# Side-chain replacements in a minibinder against Desulfurobacterium TsaB

The target was TsaB from Desulfurobacterium, the dimerization subunit of the tRNA (adenosine(37)-N6)-threonylcarbamoyltransferase complex. Its site was a largely helical surface with both hydrophobic and charged side chains, faced by a three-helix minibinder of 65 residues.

Target sequence: MKILGVDTCLPLGSVALIDDKSVLLSRSWNSPKEHISKVFEALNSILGTGKNRFEPIDLIIFTAGPGSFTGIRICLSLAKAFKEILGNEKIGTVSTLEALSFSFLNEKTPVFVIMEGRKNKYYIYCRNRYEVIVKPKDLTIQQVIEEIENIPGNLIVTGNYTSNSEIGNYIHSSNRLIEKTANTSIALNAALYAAKYGFRNSLEPIYIRQPDAKPSNKNMAD

Starting binder: MTRQQAKDLLNELMRKKPSPEESLEGFIRSLYIILNAPGISESRKASIREMIAVTEEELEEVKKQ

Backbone model:
């Protein structure tokens, strides 16, 4: 089963082709203002330029965020345009969080993904190779720490966050948190994740619910 | 025929190893072929118009270089 992965949700963009579990080809670029032209360049490099170059492809997977607004807009607009141009090609999505988790899911230790968001908020996701432990959430640092402390045992921590920051300092100070950085592209991980765990048919951005405010004022004295 | 025409235009352009500007312009032309196809729904047209818009934004950035 040949799967083509495409990601432009972060400044480093990528395209990858797999056959089941085997990586066939991968390309990445650090040109966030040129994502569209770089996708076409990567497709030419990976698939060639023949008229029927997409016929062997069983599935095309795009990332649906989180990420930059412009990056997500490009990625999912490409997905919808490819659906129109290619017609019968199977096209789906996985989240950037799911893709980031994949590099370490062969280990027994659960993987806790952290992505920097806006206004000192973080997107998080936690799973092991069998199940989702923490669904995607958009949290403050205190809420992230609480989620981590509610999970017993060691955790692999990965994702996209500033190392010299309050969250980075918390991670580095803990002896149960094992910080790891993937050396594989997001598009590659998205394709591999879809092959092993499935994908969504929706071509819309991932929805991540923010937690409700705590009802601390309902105990106020009359 | 319209999907095949858009696909053929894009594939022929890419065979010539175009510059970034040429690839974006060719992609826009293929999207207009799809946009003007008979029977395409308004929601699908909106998706194609959005892709044209983001491609034009990148084309403007490429032209500044």
């Amino acid at each position: 089963m040949k799967i083509l992965g495409v990601d432009t949700c972060l400044p480093l963009g990528s395209v990858a082709l797999i056959d089941d579990k085997s990586v066939l080809l991968s390309r990445s670029w650090n040109s966030p203002k040129e994502h569209i032209s770089k996708v076409f360049e990567a497709l030419n490099s990976i698939l060639g330029t023949g008229k029927n170059r997409f016929e062997p492809i069983d599935l095309i997977i795009f990332t649906a965020g989180p990420g930059s607004f412009t990056g997500i807009r490009i990625c999912l607009s490409l997905a919808k345009a490819f659906k129109e141009i290619l017609g019968n090609e199977k096209i789906g999505t996985v989240s950037t969080l799911e893709a980031l988790s994949f590099s370490f899911l062969n280990e027994k230790t659960p993987v806790f993904v952290i992505m920097e968001g806006r206004k000192n908020k973080y997107y998080i996701y936690c799973r092991n190779r069998y199940e989702v432990i923490v669904k995607p959430k958009d949290l403050t640092i205190q809420q992230v720490i609480e989620e981590i402390e509610n999970i017993p045992g060691n955790l692999i921590v990965t994702g996209n966050y500033t190392s010299n920051s309050e969250i980075g300092n918390y991670i580095h100070s803990s002896n149960r948190l094992i910080e790891k950085t993937a050396n594989t592209s997001i598009a590659l991980n998205a394709a591999l994740y879809a092959a092993k765990y499935g994908f969504r048919n929706s071509l819309e951005p991932i929805y991540i619910r923010q937690p409700d405010a705590k009802p601390s004022n309902k105990n106020m004295a009359d | 025929m319209t999907r095949q025409q858009a696909k053929d235009l894009l594939n022929e352009l890419m065979r010539k190893k175009p510059s970034p500007e040429e690839s974006l312009e060719g992609f826009i032309r293929s999207l207009y072929i799809i946009l003007n196809a008979p029977g395409i729904s308004e929601s699908r047209k909106a998706s194609i118009r959005e892709m044209i818009a983001v491609t034009e934004e990148e084309l403007e950035e490429v032209k500044k270089q």

All structures and binding outcomes here were computational predictions, and none was measured. Each trial was compared with the parent, meaning the best design up to that point. Replacements always refer to the binder.

## Trial 1: p.Arg3Pro and p.Pro20Lys

Binder Arg3 lay against target Glu84, Ile85 and Gly87 and hydrogen-bonded to the Glu84 backbone, while Pro20 grazed target Ser37. The replacements were predicted to destabilize the complex greatly, and no reliable binding arrangement emerged. Proline cannot supply arginine's hydrogen bond and may have disturbed the first helix, though Lys20 could also have contributed.

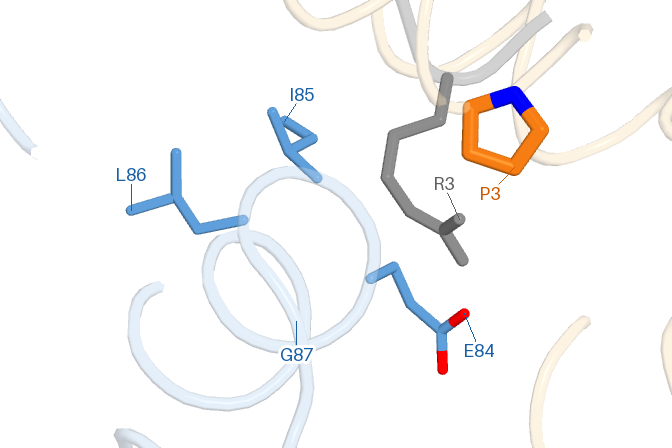
The p.Arg3Pro replacement beside target Glu84, Ile85, Leu86 and Gly87, with the old side chain gray, the new one orange and target residues blue. These views use one predicted model apiece and draw its polar contacts as dashes; a bond that most other predictions lack is treated as absent in the text.

## Trial 2: p.Asn11Asp, p.Leu24Ala and p.Arg44Gly

Asn11 hydrogen-bonded to the backbone of target Lys51, Leu24 rested on target Ile36 and Ser37, and Arg44 formed a salt bridge with target Glu84. This variant was predicted to destabilize the complex. Asp11 paired with target Arg53, but Ala24 made no lasting contact and Gly44 hardly reached Glu84. The new salt bridge probably could not offset the removal of two substantial side chains.

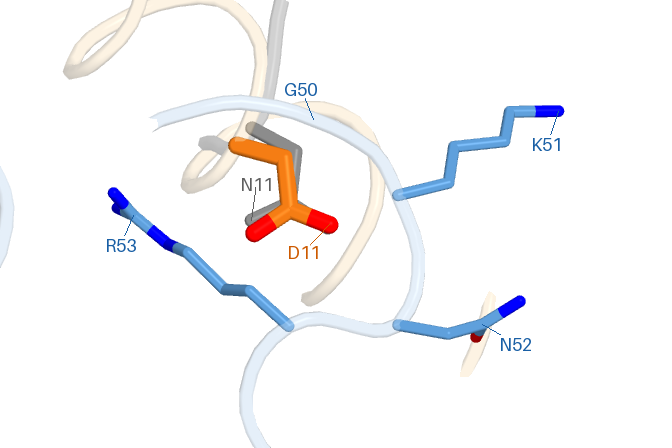
The p.Asn11Asp replacement near target Lys51, Asn52 and Arg53.

## Trial 3: p.Leu24Thr and p.Glu58Trp

Leu24 covered target Ile36 and Ser37. Glu58 sat against target Lys33, Glu34 and Ile36, hydrogen-bonding to the backbone of His35, Ile36 and Ser37 and to the Ser37 side chain. A large destabilization was predicted. Thr24 only brushed Ile36, and Trp58 found packing partners, including target Pro32, Thr70 and Ile74, but made none of those hydrogen bonds. A carboxylate suits the exposed backbone NH groups at the start of a helix, and an indole ring was probably a poor substitute.

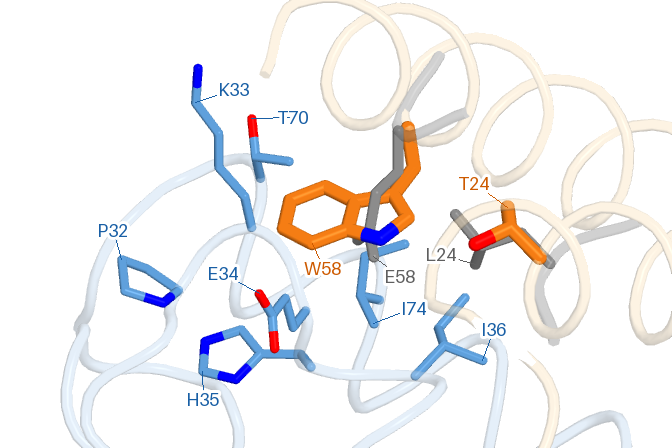
The p.Glu58Trp and p.Leu24Thr replacements near target Lys33, His35, Ile36 and Ile74, with the old binder overlaid on the new pose.

## Trial 4: p.Asn11Met, p.Ile33Val and p.Val54Leu

Asn11 bonded to the target Lys51 backbone, Ile33 had no persistent target contact, and Val54 touched target Arg73. Together the replacements were predicted to stabilize the complex, and the variant became the parent. Met11 packed against target Lys51, Arg53 and Phe54, with a backbone hydrogen bond to Arg53. Leu54 reached target Ile74 as well as Arg73, and Val33 stayed out of contact. The longer nonpolar side chains plausibly buried more surface, outweighing the loss of binder Glu57's salt bridge to Arg73.

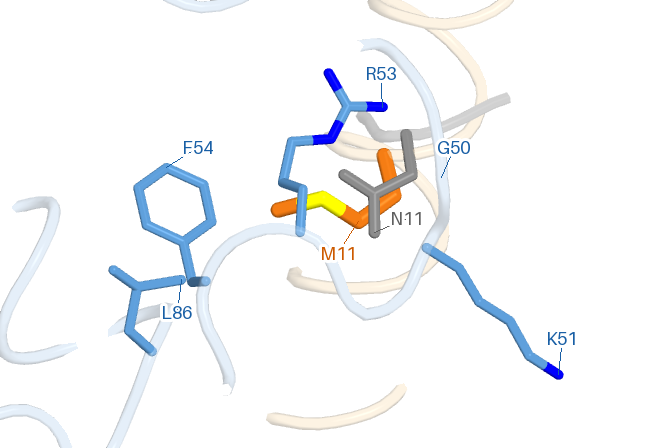
The p.Asn11Met replacement among target Lys51, Arg53, Phe54 and Leu86.

## Trial 5: p.Pro20His and p.Glu58Val

Pro20 had only a glancing contact with target Ser37, whereas Glu58 bonded to the target backbone from His35 to Ser37. The pair was predicted to destabilize the complex severely, leaving the binder's placement uncertain. Valine's side chain cannot accept hydrogen bonds, which made it the likelier cause, although His20 was not tested alone.

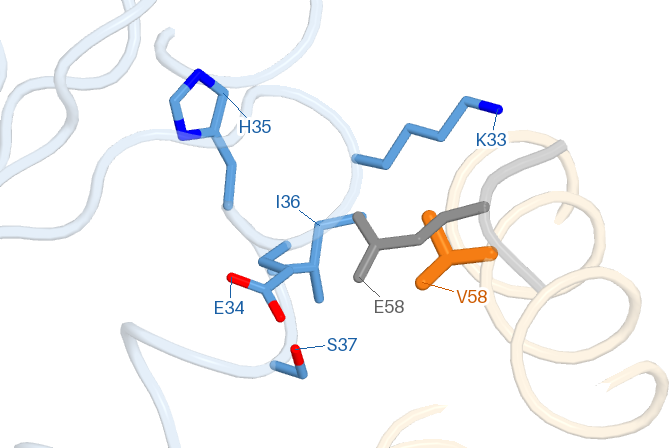
The p.Glu58Val replacement beside target Lys33 through Ser37.

## Trial 6: p.Leu24Asp and p.Glu58Thr

Leu24 and Glu58 both contacted target Ile36 and Ser37, the former by packing and the latter largely by hydrogen bonding. Changing them was predicted to destabilize the complex markedly. The binder shifted, with Thr58 against target Thr70 and Ile74 and Asp24 against Ile36. Threonine was probably too short to take over the hydrogen bonds, and aspartate put a charge beside a hydrophobic side chain.

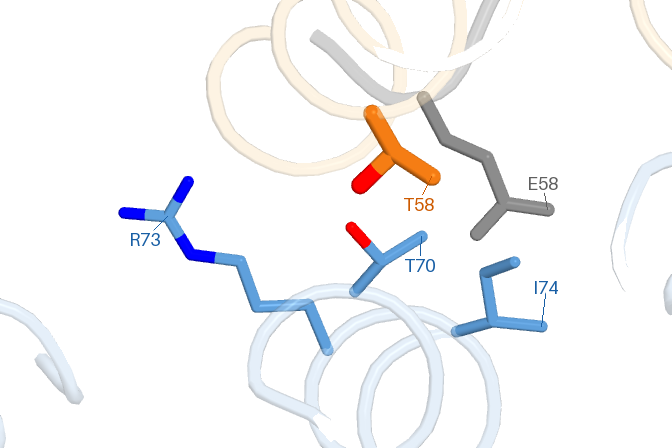
The p.Glu58Thr replacement near target Thr70, Arg73 and Ile74, with the old binder overlaid on the new pose.

## Trial 7: p.Arg3Leu, p.Arg44Glu and p.Glu58Ser

Arg3 and Arg44 engaged target Glu84 through its backbone and side chain respectively, and Glu58 held target His35 to Ser37. The prediction was a heavily destabilized complex with no dependable geometry. Polar anchors at both ends of the site had been altered, and Glu44 may have repelled Glu84, so no single cause stood out.

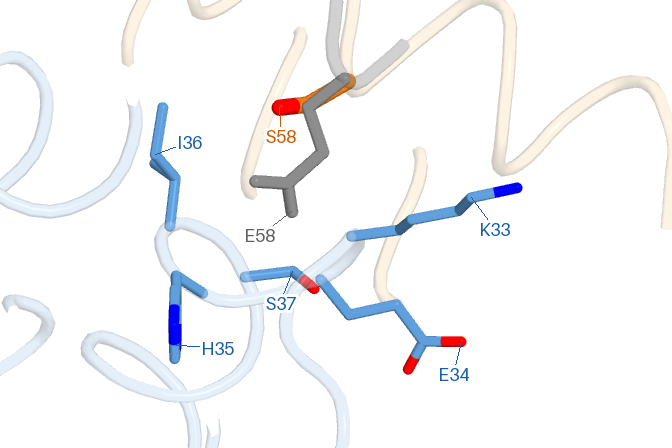
The p.Glu58Ser replacement beside target Lys33 through Ser37.

## Trial 8: p.Leu10Met, p.Phe27Leu and p.Glu50Thr

Leu10 touched target Phe40 and Ile85, Phe27 spanned target Ile36, Phe40 and Leu78, and Glu50 paired with target Arg73. These replacements were predicted to destabilize the complex substantially. Met10 added target Leu86 to its contacts, but Leu27 retained only Phe40, and Thr50 scarcely met Arg73 or Ser77. An underfilled hydrophobic patch and a missing salt bridge were both plausible causes.

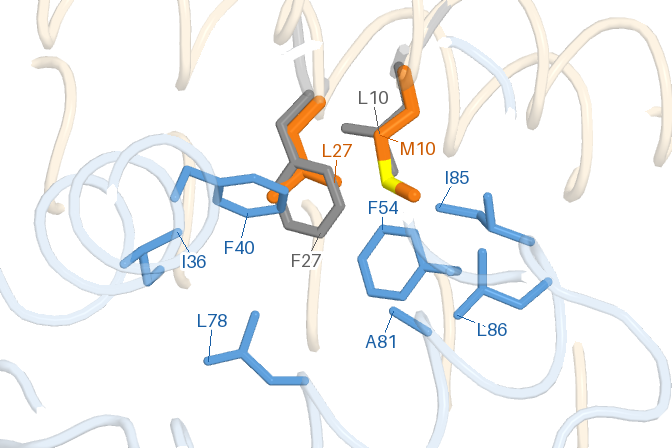
The p.Phe27Leu and p.Leu10Met replacements among target Ile36, Phe40, Leu78, Ile85 and Leu86.

## Trial 9: p.Leu24Gly, p.Ile34Tyr and p.Leu54Phe

Leu24 lay on target Ile36 and Ser37, Ile34 on target Glu84, and Leu54 on target Arg73 and Ile74. Strong destabilization was predicted, and the binder could not be placed with confidence. Glycine removed a packing side chain and tends to weaken helices, while either aromatic ring may have crowded the interface.

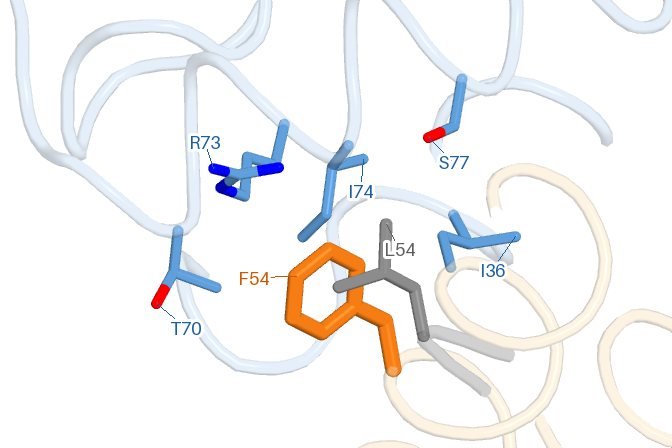
The p.Leu54Phe replacement near target Ile36, Arg73, Ile74 and Ser77.

## Trial 10: p.Arg3Asn and p.Leu54Glu

Arg3 reached the backbone of target Glu84, and Leu54 covered target Arg73 and Ile74. This combination was predicted to destabilize the complex sharply and yielded no trustworthy binding mode. Asparagine may have lacked arginine's reach. Glu54 might have paired with Arg73, but would also have brought a charge next to nonpolar Ile74.

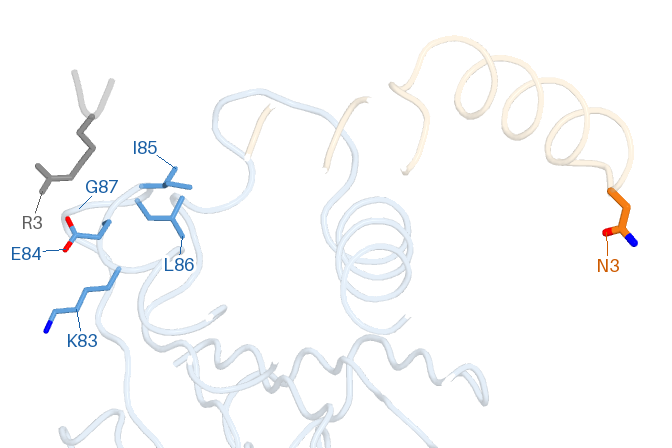
The p.Arg3Asn replacement near target Glu84, Ile85 and Gly87, with the variant overlaid on the earlier design's pose.

## Trial 11: p.Ser23Gln and p.Glu50Asp

Ser23 just grazed target Phe40, and Glu50 formed a salt bridge with target Arg73. The two replacements were predicted to stabilize the complex, and both were carried forward in the new parent. Gln23 packed against Phe40, while Asp50 kept the salt bridge and added a hydrogen bond to target Ser77. The shorter acid apparently placed its carboxylate within reach of both partners, though either replacement could have supplied the gain.

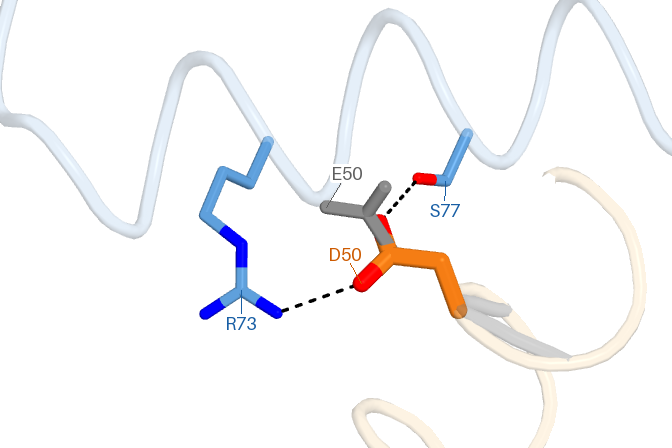
The p.Glu50Asp replacement beside target Arg73 and Ser77.

## Trial 12: p.Arg15Leu and p.Gln23His

Arg15 rested on target Thr49, and Gln23 on target Phe40. Replacing both was predicted to destabilize the complex considerably. Yet Leu15 touched target Thr49 and Gly50, and His23 kept Phe40 while hydrogen-bonding to target Asn44. The contacts did not explain the loss.

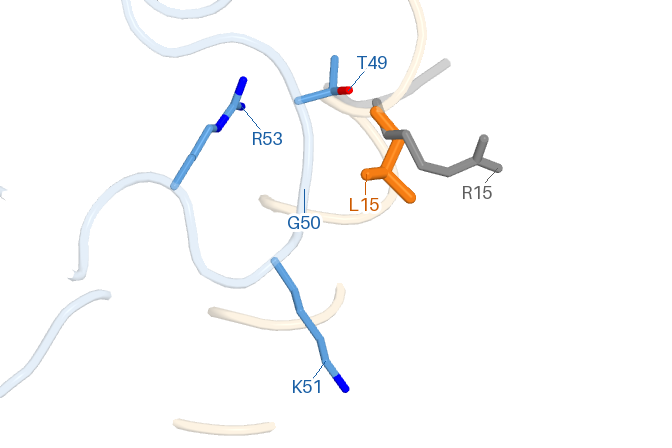
The p.Arg15Leu replacement near target Thr49, Gly50, Lys51 and Arg53.

## Trial 13: p.Lys7Leu, p.Arg15Tyr and p.Gln23Tyr

Lys7, Arg15 and Gln23 packed against target Ile85, Thr49 and Phe40 respectively. The variant was predicted to destabilize the complex by a wide margin. All those contacts survived, and Tyr23 also touched target Glu41 and hydrogen-bonded to Asn44, so the cause was unclear. As in the preceding trial, losing Arg15 could not be separated from placing a ring at position 23.

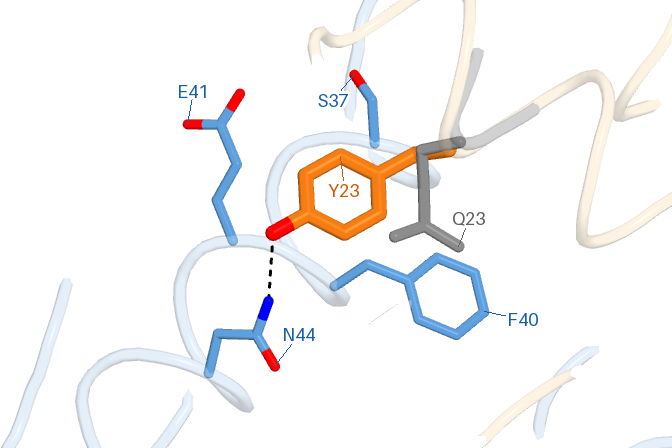
The p.Gln23Tyr replacement among target Ser37, Phe40, Glu41 and Asn44.

## Trial 14: p.Met51Val, p.Glu58Leu and p.Gln65His

Met51 lay among target Ile36, Ser77, Leu78 and Ala81, Glu58 bonded to target His35 through Ser37, and Gln65 hydrogen-bonded to target Glu34. A major destabilization was predicted. The binder moved, bringing Leu58 into much of Met51's former place and Val51 against target Lys80, Ala81 and Glu84, while His65 only skimmed target Lys33. Without the polar anchor, hydrophobic packing apparently could not hold the original alignment.

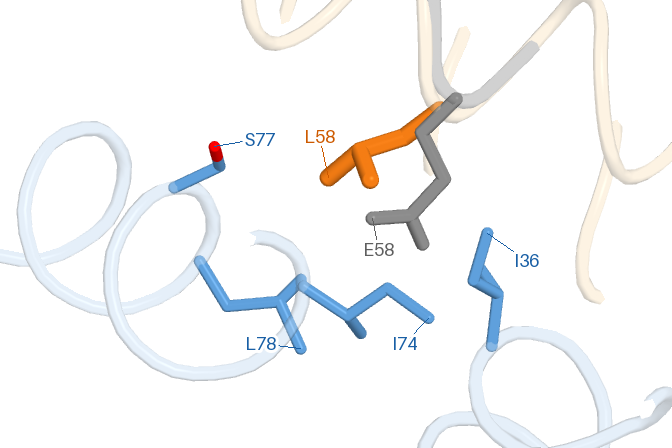
The p.Glu58Leu replacement near target Ile36, Ile74, Ser77 and Leu78, with the old binder overlaid on the new pose.

## Trial 15: p.Gln4Glu, p.Lys7Phe and p.Gly39Lys

Lys7 touched target Ile85, while Gln4 and Gly39 had no regular target partners. Predicted stability was essentially unchanged, and the parent was retained. Phe7 contacted target Lys51, Ile85 and Leu86, and binder Asp8 gained a salt bridge to Lys51. Glu4 and Lys39 remained out of contact. This edge of the site seemed to accommodate a ring without any net benefit.

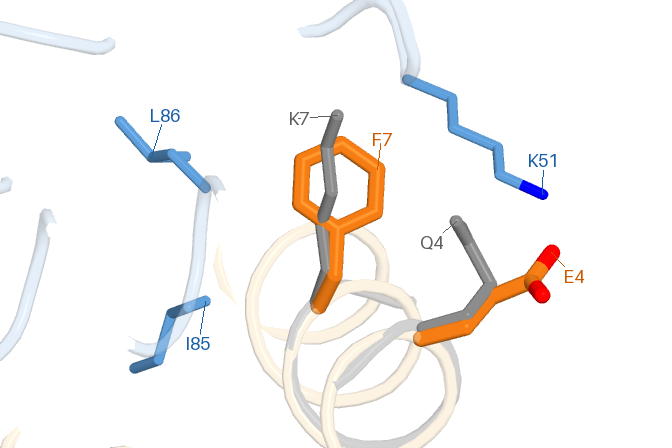
The p.Lys7Phe and p.Gln4Glu replacements, shown with target Lys51, Ile85 and Leu86.

## Trial 16: p.Arg3Tyr, p.Ile48Tyr and p.Gln65Ala

Arg3 and Ile48 both lay against target Glu84, with Arg3 bonding to its backbone, and Gln65 bonded to target Glu34. The set was predicted to destabilize the complex greatly, with no convincing bound arrangement. Two tyrosines may have overcrowded the surface around Glu84, and alanine could not keep the Glu34 bond.

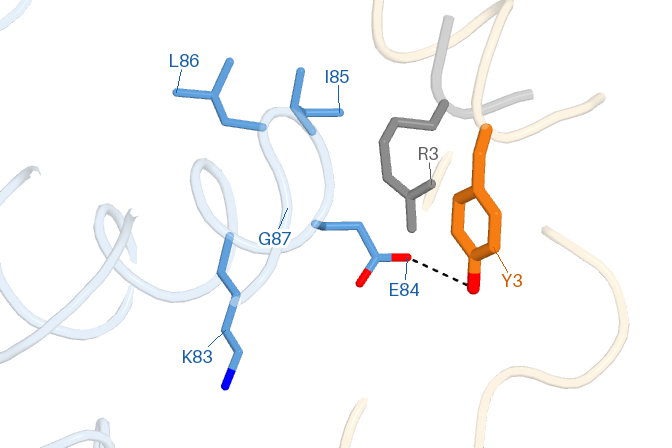
The p.Arg3Tyr replacement near target Lys83 through Gly87.

## Trial 17: p.Met11Asn, p.Met14Leu and p.Met51Ala

Met11 packed against target Arg53 and Phe54, Met14 against target Phe40, Leu43, Asn44 and Arg53, and Met51 against target Ile36, Ser77, Leu78 and Ala81. Their replacement was predicted to destabilize the complex severely. Neither Asn11 nor Leu14 held a target contact, and Ala51 only brushed Ser77 and Ala81. Methionine's length and flexibility probably let it reach surfaces that the shorter side chains could not.

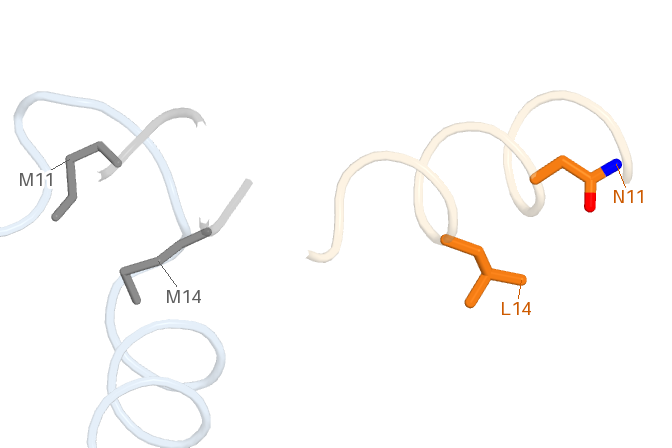
The p.Met14Leu and p.Met11Asn replacements, with the old binder overlaid on the new pose and no target residue close enough to be drawn.

## The resulting design

The best design came from trial 11 and carried p.Asn11Met, p.Ser23Gln, p.Ile33Val, p.Glu50Asp and p.Val54Leu. It was predicted to form a far more stable complex than the starting binder, with a confidently modelled interface.

Final binder: MTRQQAKDLLMELMRKKPSPEEQLEGFIRSLYVILNAPGISESRKASIRDMIALTEEELEEVKKQ

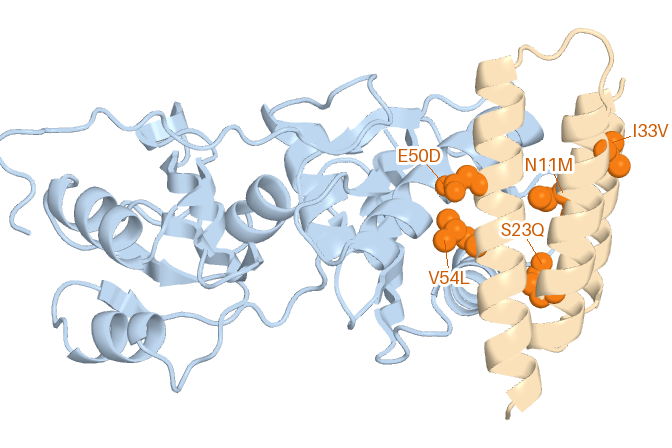
The whole final complex, with the target pale blue, the binder pale orange and side chains that differ from the start shown as orange spheres.

## What the predictions favored

Every trial combined replacements, so these preferences were inferred from patterns. The predictions favored a hydrophobic center, with binder Leu10, Met14, Leu24, Phe27 and Met51 covering target Ile36, Phe40, Leu78, Ala81 and Ile85. Longer nonpolar side chains extended it, Met11 toward target Phe54 and Leu54 toward target Ile74, and Gln23 added packing on Phe40.

Polar anchors bordered that center. The favored binder had Glu58 at the target backbone from His35 to Ser37, Arg3 and Arg44 at target Glu84, and a short acid, Asp50, between target Arg73 and Ser77. Every variant that replaced Glu58 or Arg3 was predicted to be far less stable.

The predictions argued against removing those anchors, shrinking the central side chains, putting an aromatic ring or an acid at binder position 54, or combining a ring at position 23 with the loss of Arg15. Positions 4, 7, 33 and 39 appeared more tolerant, and extra contacts alone did not ensure better predicted binding.